Client: My target is the cellulose biosynthesis protein BcsS from Rhodanobacteraceae: MLRQAIALSTLLFMTTASAQVSGSVALVSDYRFRGISLSDEQPAAQLGVAYDGRGDWYAGALVSVVRPSQQVRAQWLTYLGMTRPLRAKLNWEAGLEYASIAGDSGYAYPEAYLGLASEHYNLRVYYARNYFGQGPPALYAALDRHWRLSERLRLLGHVGLLRRNGSGDFESNHYRADARIGLAAAWRDYHLQLFWTIVRGSDEPYPFGYPRGDRAGREAWGISCSRSW

My starting design is a 90-residue minibinder: MAEYVDLDDDDFDEIFDILDDLLDDAAEAFGLPESIKEAALEFAKQAIRSMFADVDDDEDAEEFTRRYRRYYTRYSHFHGGYDFDDDDDD

In silico complex, binder last:
Amino acid sequence: MLRQAIALSTLLFMTTASAQVSGSVALVSDYRFRGISLSDEQPAAQLGVAYDGRGDWYAGALVSVVRPSQQVRAQWLTYLGMTRPLRAKLNWEAGLEYASIAGDSGYAYPEAYLGLASEHYNLRVYYARNYFGQGPPALYAALDRHWRLSERLRLLGHVGLLRRNGSGDFESNHYRADARIGLAAAWRDYHLQLFWTIVRGSDEPYPFGYPRGDRAGREAWGISCSRSW
Amino acid sequence: MAEYVDLDDDDFDEIFDILDDLLDDAAEAFGLPESIKEAALEFAKQAIRSMFADVDDDEDAEEFTRRYRRYYTRYSHFHGGYDFDDDDDD
Repeated sequence: MLRQAIALSTLLFMTTASAQVSGSVALVSDYRFRGISLSDEQPAAQLGVAYDGRGDWYAGALVSVVRPSQQVRAQWLTYLGMTRPLRAKLNWEAGLEYASIAGDSGYAYPEAYLGLASEHYNLRVYYARNYFGQGPPALYAALDRHWRLSERLRLLGHVGLLRRNGSGDFESNHYRADARIGLAAAWRDYHLQLFWTIVRGSDEPYPFGYPRGDRAGREAWGISCSRSW
Repeated sequence: MAEYVDLDDDDFDEIFDILDDLLDDAAEAFGLPESIKEAALEFAKQAIRSMFADVDDDEDAEEFTRRYRRYYTRYSHFHGGYDFDDDDDD
């Protein structure tokens, strides 16, 4: 009886998913967040749920395996935002997101963001007063572009620039830049990506003793596989 | 329909001045040659001009918003996530 009820509830949940609610699963070889590995350069499973209603607002949650101090944890990122037209084929967006690591509340922090999205480009600027929880105020700008190479193949480009202010390491290089290039392919219901990522800038450790505590790999290749509904 | 925003040459000049200052600061921080700073600036200018390029069809704005909102909100949070098939005729 309980197994039948669980199976039916699972089936009903799957059959009630709508165009307004979507989910995703992914396995990535190295979870890079703004150029930095949050998974200690090891594989990470990722889940996402997104709501894209008929109105202007959207919301969602993402969870990923992370490995701060080489311990397996889960990062939650939740967001709420709005998207509105600014011009034909150009949207603006604004929103809030909150990042946290289960079992380690010291890394939790909110960010506010503004963005522009066009057919081929996405530009976002994020602001956090307490980056990764106890860190200084930080501003992060990201520019993404994609190229459609064929019906099933896309090239993805990303550059980002982070500026951190006012920590005990005053006068250290407070800039960090990251870049990513990815080749993404669609295959049936799956999406595969081969990517390369690089980060340059301050030799300071990851934010506040987060994973590796020092210079983790500044360049990495990776692969991901995902599926969405 | 939503109200559209147009930028004139003075607006672009202001945006590009801010961008130039940011890239000057970044180039100094990384010790980058002026030629690399100028290439990055030109790339960013072209991206911004592309975003604000004129199109003749106001009717596309709401359709575009719905079609691409799901792609960019999910995709940018994962930074390089996956691609949606846009051959769908919905």

Where does it sit?

Consultant: Mostly across the target's strands. Binder helix 1 meets target L161 and Y175, and helix 2 covers target L86, L90, L116 and Y121. Helix 3 runs past target N91 and Y58, leading into a long, acidic tail. Every structure and outcome we discuss is a computational prediction, not a measurement.

Client: Call the running best the incumbent. How does the binder fare with M to W at position 51, F to D at position 52 and Y to S at position 82?

Consultant: This mutant ranks lower and cannot be placed reliably. Binder M51 and F52 share the hydrophobic patch at target L90 and L116, while binder Y82 touches target S228. Extra bulk and a charge probably suit that patch poorly, but no substitution can be blamed individually.

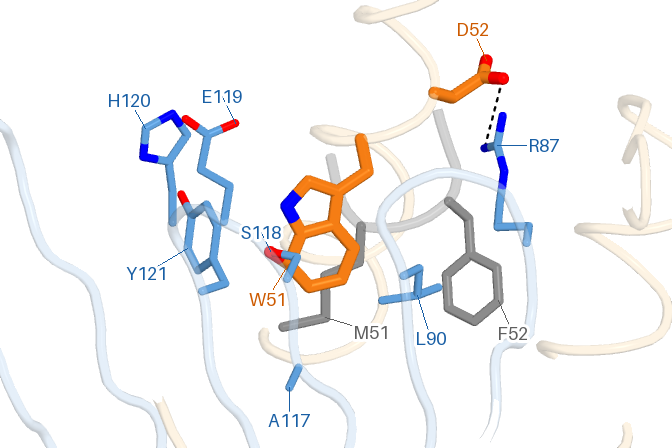
M to W at position 51 and F to D at position 52 near target R87, L90 and Y121, with old side chains gray, new ones orange and target residues blue. Each close-up shows one of several predicted models, with close polar atoms joined by dashes; the text counts only contacts that most of the models share.

Client: What about F to I at position 64 with Y to L at position 68?

Consultant: Lower too, with an uncertain pose. In helix 3, F64 spans target K89, L90, N91, S118 and E119, whereas Y68 only grazes target E119. Smaller aliphatic side chains may fail to cover the same surface.

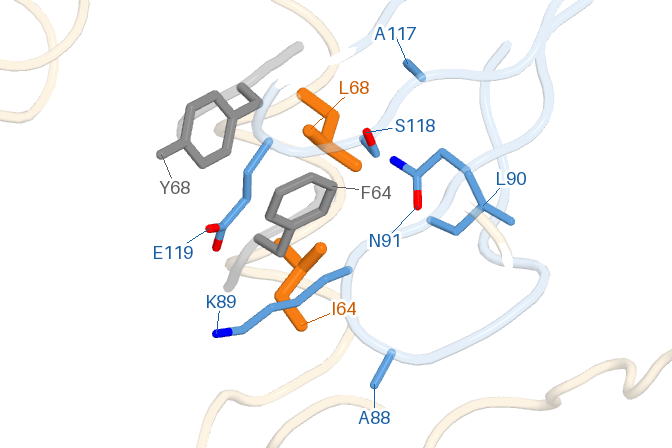
F to I at position 64 and Y to L at position 68, beside target K89, N91 and E119.

Client: And H to D at position 79?

Consultant: It ranks about level, so the starting design stays. Either tail residue hydrogen-bonds to target R180 through the backbone, which may explain why the side chain matters little.

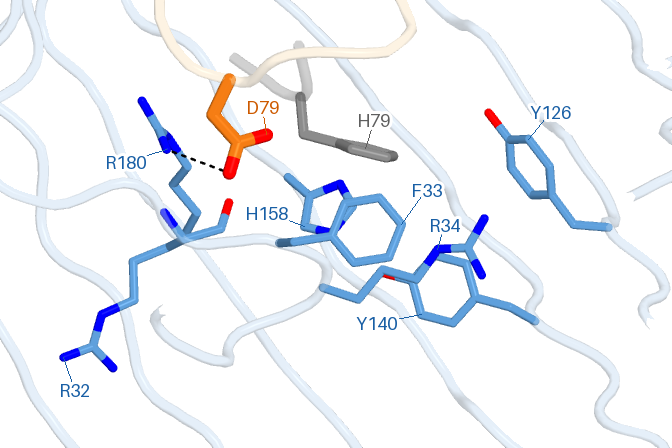
H to D at position 79, near target F33 and R180.

Client: What does F to V at position 84 do?

Consultant: The rank hardly moves, and the substitution is dropped. Both side chains merely brush target R154, so this tail ring seems to have little packing to lose.

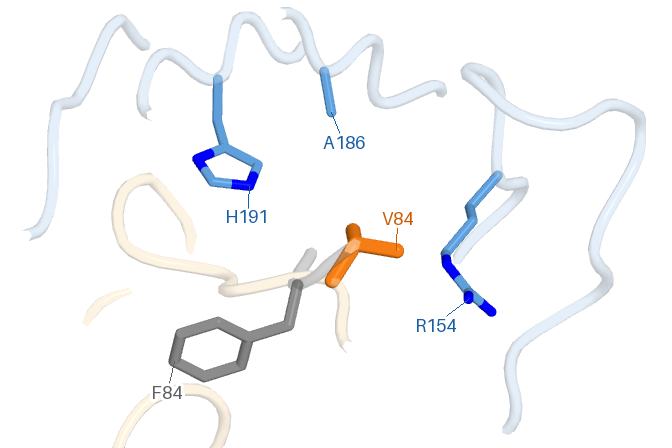
F to V at position 84, with target R154 and H191.

Client: How about F to W at position 52?

Consultant: Roughly a tie, so F stays. At the end of helix 2, tryptophan still lies against target L86, R87 and L90, but loses target L116 and the backbone hydrogen bond to R87. The patch appears to tolerate a larger ring without rewarding it.

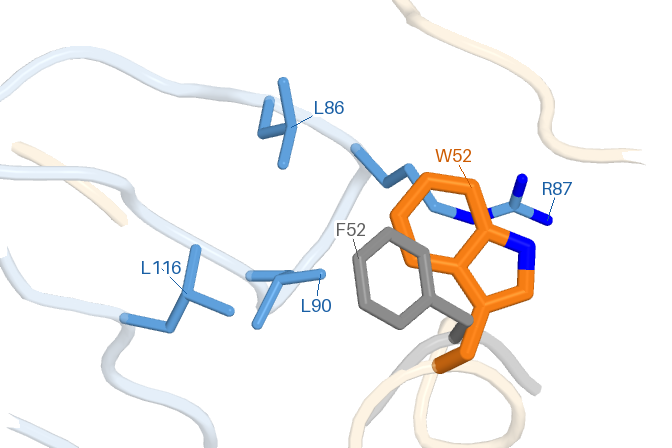
F to W at position 52, among target L86, R87, L90 and L116.

Client: Suppose we take Y to R at position 72 and D to Y at position 83?

Consultant: That mutant ranks higher and becomes the incumbent. In helix 3, Y72 rests against target A117 and N122; arginine instead meets target Y58 and forms a salt bridge with target D52. Position 83 trades faint contact with target R154 and H191 for faint contact with L156. The pose also shifts, pairing binder R67 with target E119 and binder Y68 with target E93. Better charge matching is plausible, though neither substitution is tested alone.

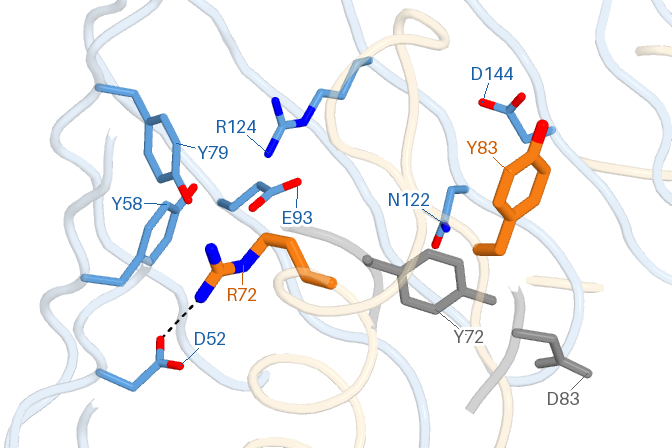
Y to R at position 72 and D to Y at position 83, with target D52, Y58 and N122.

Client: What happens with E to Q at position 59?

Consultant: It ranks lower than the new incumbent. Binder E59, in helix 3, lies against target K89, albeit near the like-charged target E119. Glutamine makes no lasting contact, and binder R67 loses its salt bridge. The acid's attraction to the lysine may outweigh the nearby repulsion.

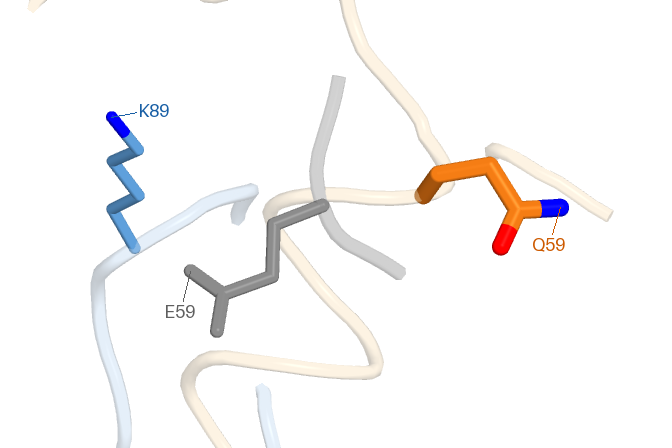
E to Q at position 59, beside target K89.

Client: And M to I at position 51?

Consultant: Far lower, leaving no dependable pose. Methionine reaches from helix 2 to target L90, L116, S118, Y121 and N122. Isoleucine is also hydrophobic but is shorter and branches near the backbone, so reach and flexibility probably matter here.

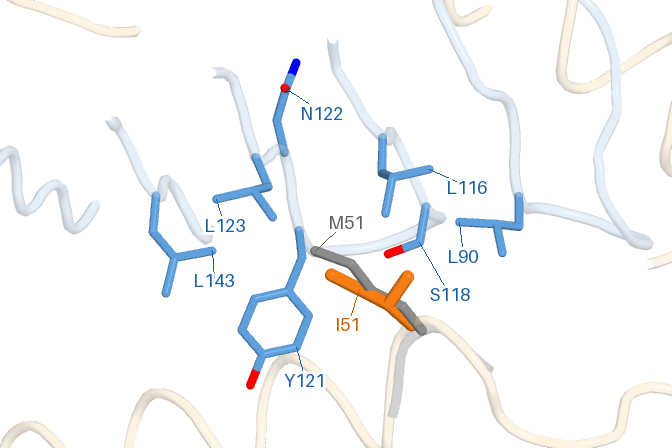
M to I at position 51, among target L90, L116 and Y121.

Client: What of F to Y at position 30 with F to L at position 52?

Consultant: The pair ranks far lower, and its placement is unclear. Binder F30, in helix 1, nestles among target Y175, R176, A177, R200 and G201, while binder F52 covers the leucine patch. An added hydroxyl could be awkward at the former site, or a lost ring costly at the latter; this mutant cannot separate them.

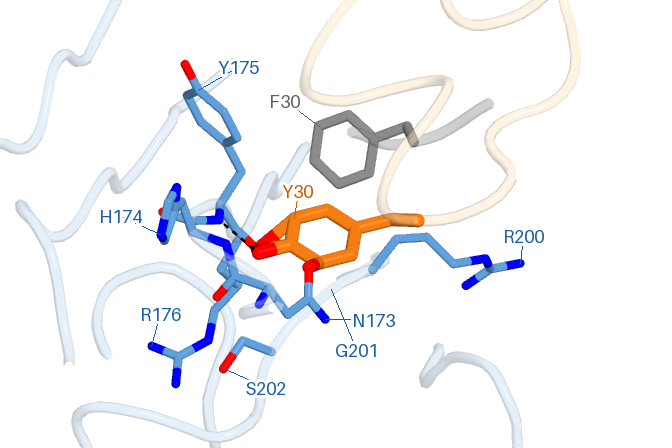
F to Y at position 30, near target Y175, R200 and G201.

Client: How do A to I at position 53 and Y to E at position 83 fare?

Consultant: They rank lower, again without a trustworthy pose. Both are loop positions with marginal contacts, 53 to target R87 and 83 to target L156, so the contacts don't explain the drop.

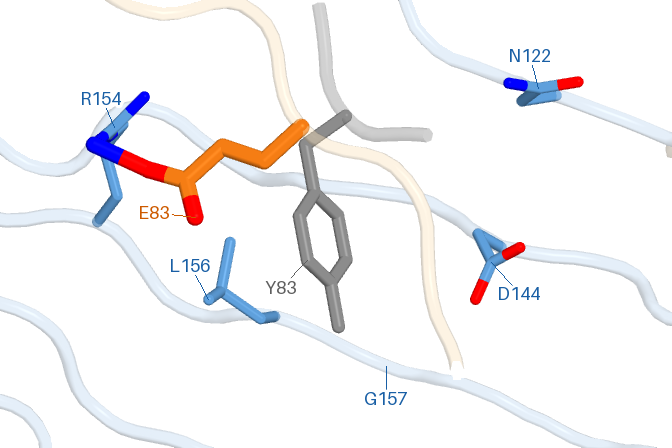
Y to E at position 83, with target D144, R154 and L156.

Client: And A to D at position 29?

Consultant: This one ranks far higher and takes over as incumbent. Alanine, in helix 1, touches only target Y175. Aspartate keeps that contact, adds target H174, and hydrogen-bonds to target S202 and the Y175 backbone. A short carboxylate seems well suited to these donors. Elsewhere, binder F43 gains contact with target Y121 and V159.

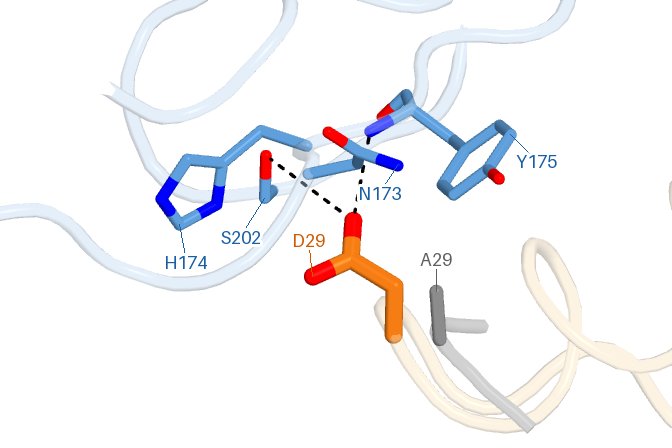
A to D at position 29, beside target H174, Y175 and S202.

Client: What comes of G to Y at position 81?

Consultant: A lower rank. The tail glycine has no stable partner, while tyrosine reaches target D144 and R180. However, helix 3 contacts rearrange, with binder T65 leaving target R84 and P85. Glycine's flexibility may be worth more than the added packing.

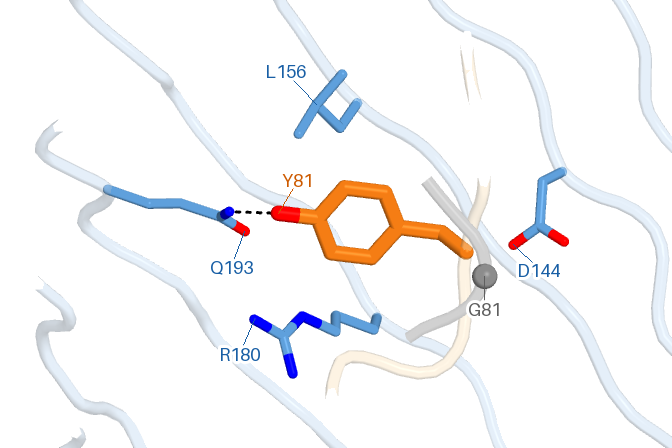
G to Y at position 81, near target D144 and R180.

Client: How about L to D at position 22 and F to I at position 78?

Consultant: Together they rank far lower. Binder L22, in helix 1, sits against target L161 and Y175, and aspartate holds neither. In the tail, isoleucine retains target Q46 and L62 but gives up the ring's contacts with target Y31, V63 and S64. Lost hydrophobic coverage at either site could be responsible.

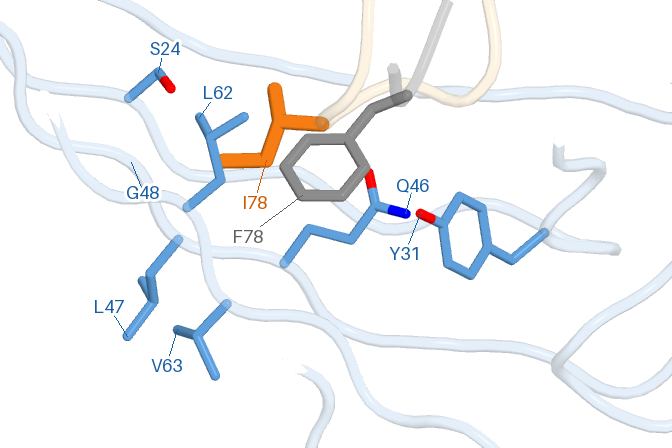
F to I at position 78, with target Y31, Q46 and L62.

Client: What about S to E at position 50, R to K at position 74 and G to E at position 80?

Consultant: The mutant ranks higher, and all three carry forward. Position 50 stays against target Y121. At position 74 in helix 3, arginine skims target S22 and S24, whereas lysine contacts target S228 and makes a backbone hydrogen bond to it. Position 80 switches its backbone hydrogen bond from target H158 to Q193. The tail may be better seated, but the credit belongs to the set.

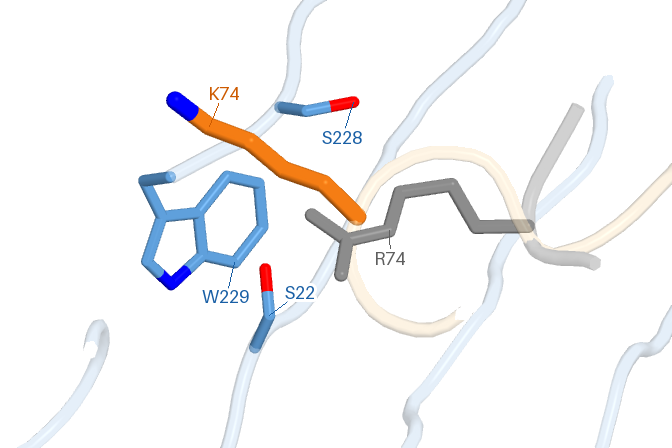
R to K at position 74 near target S22 and S228, with the old binder laid onto the new pose.

Client: And A to P at position 61 with H to L at position 77?

Consultant: They rank about even with the incumbent, which stays. Proline in helix 3 touches target P85 just as alanine does. In the tail, leucine keeps histidine's contact with target L62 and adds target S24, without evident benefit.

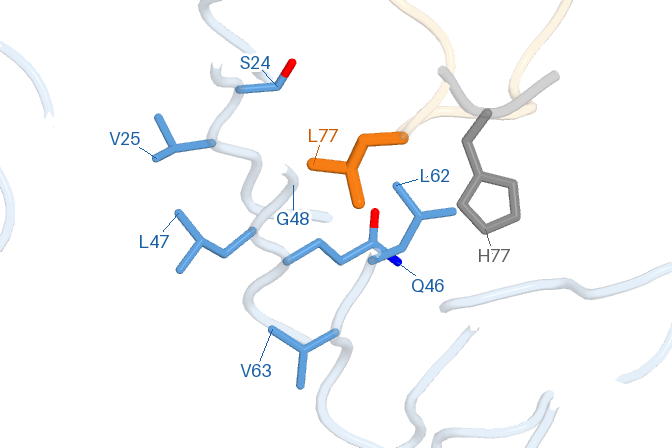
H to L at position 77, beside target S24 and L62.

Client: What about A to P at position 61 alone?

Consultant: Its rank is essentially unchanged, and it isn't kept. Contact with target P85 persists. Proline often disrupts helices, but may be tolerated this near the start of one.

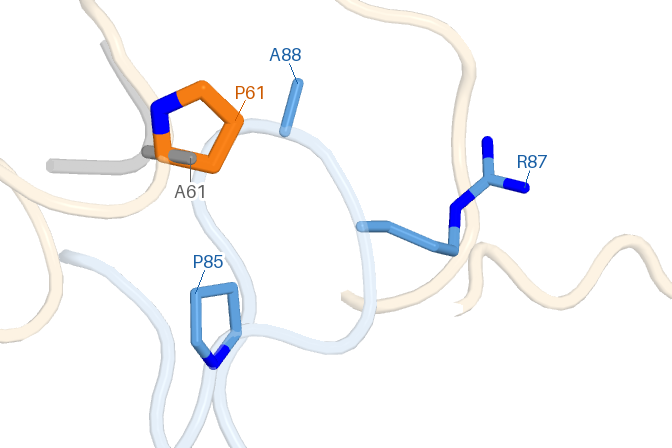
A to P at position 61, next to target P85.

Client: What follows from A to V at position 44, D to P at position 54 and D to E at position 86?

Consultant: That mutant ranks far lower. Valine in helix 2 firms up a faint contact with target L143, but proline removes the salt bridge from binder loop residue D54 to target R87. Position 86 loses contact with the like-charged target E119. The missing bridge and a stiffer loop are plausible causes, though nothing isolates them.

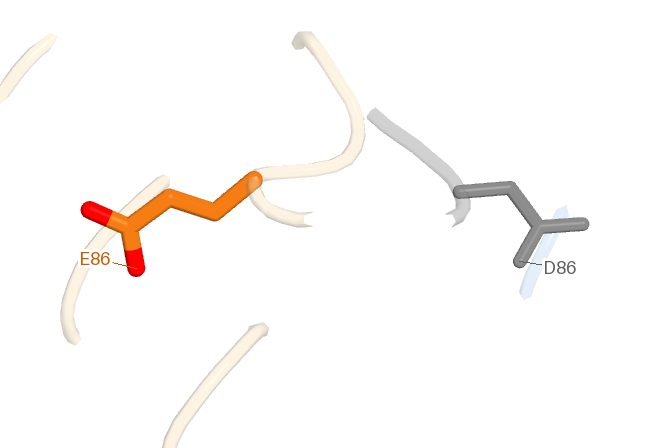
D to E at position 86, with the old binder laid onto the new pose and no target residue close enough to draw.

Client: Which design comes out best overall?

Consultant: The incumbent carrying D29, E50, R72, K74, E80 and Y83. It ranks far higher than the start, and its interface is predicted with confidence: MAEYVDLDDDDFDEIFDILDDLLDDAAEDFGLPESIKEAALEFAKQAIREMFADVDDDEDAEEFTRRYRRYRTKYSHFHEGYYFDDDDDD

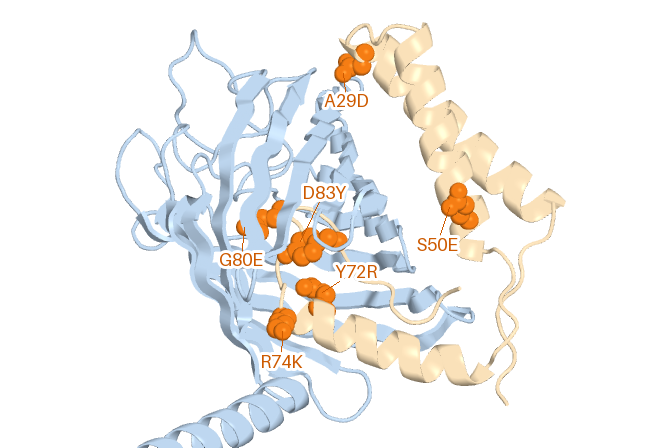
The final complex, with the target pale blue, the binder pale orange and side chains that differ from the start as orange spheres.

Client: So what does this target want from a binder?

Consultant: The predictions favor hydrophobic anchors with polar partners around them. Target L86, L90, L116 and Y121 suit a flexible methionine at position 51 and an aromatic at 52, either F or W. Around target Y175, they favor a short hydrogen-bond acceptor at position 29, where aspartate gives the clearest single gain. Binder L22, F30 and F64 look worth keeping, though that evidence comes from combined substitutions.

For charge, they favor E at position 59 and, less certainly, D at 54 facing target R87. Arginine at 72 finds a target acid, initially D52 and finally E93, while binder K74 and E80 make backbone hydrogen bonds to target S228 and Q193. Those three are supported only as parts of sets.

The predictions argue against isoleucine at 51, glutamine at 59 and tyrosine at 81, and probably against acids at the hydrophobic positions 22 and 52. An added contact alone is no assurance of stronger predicted binding.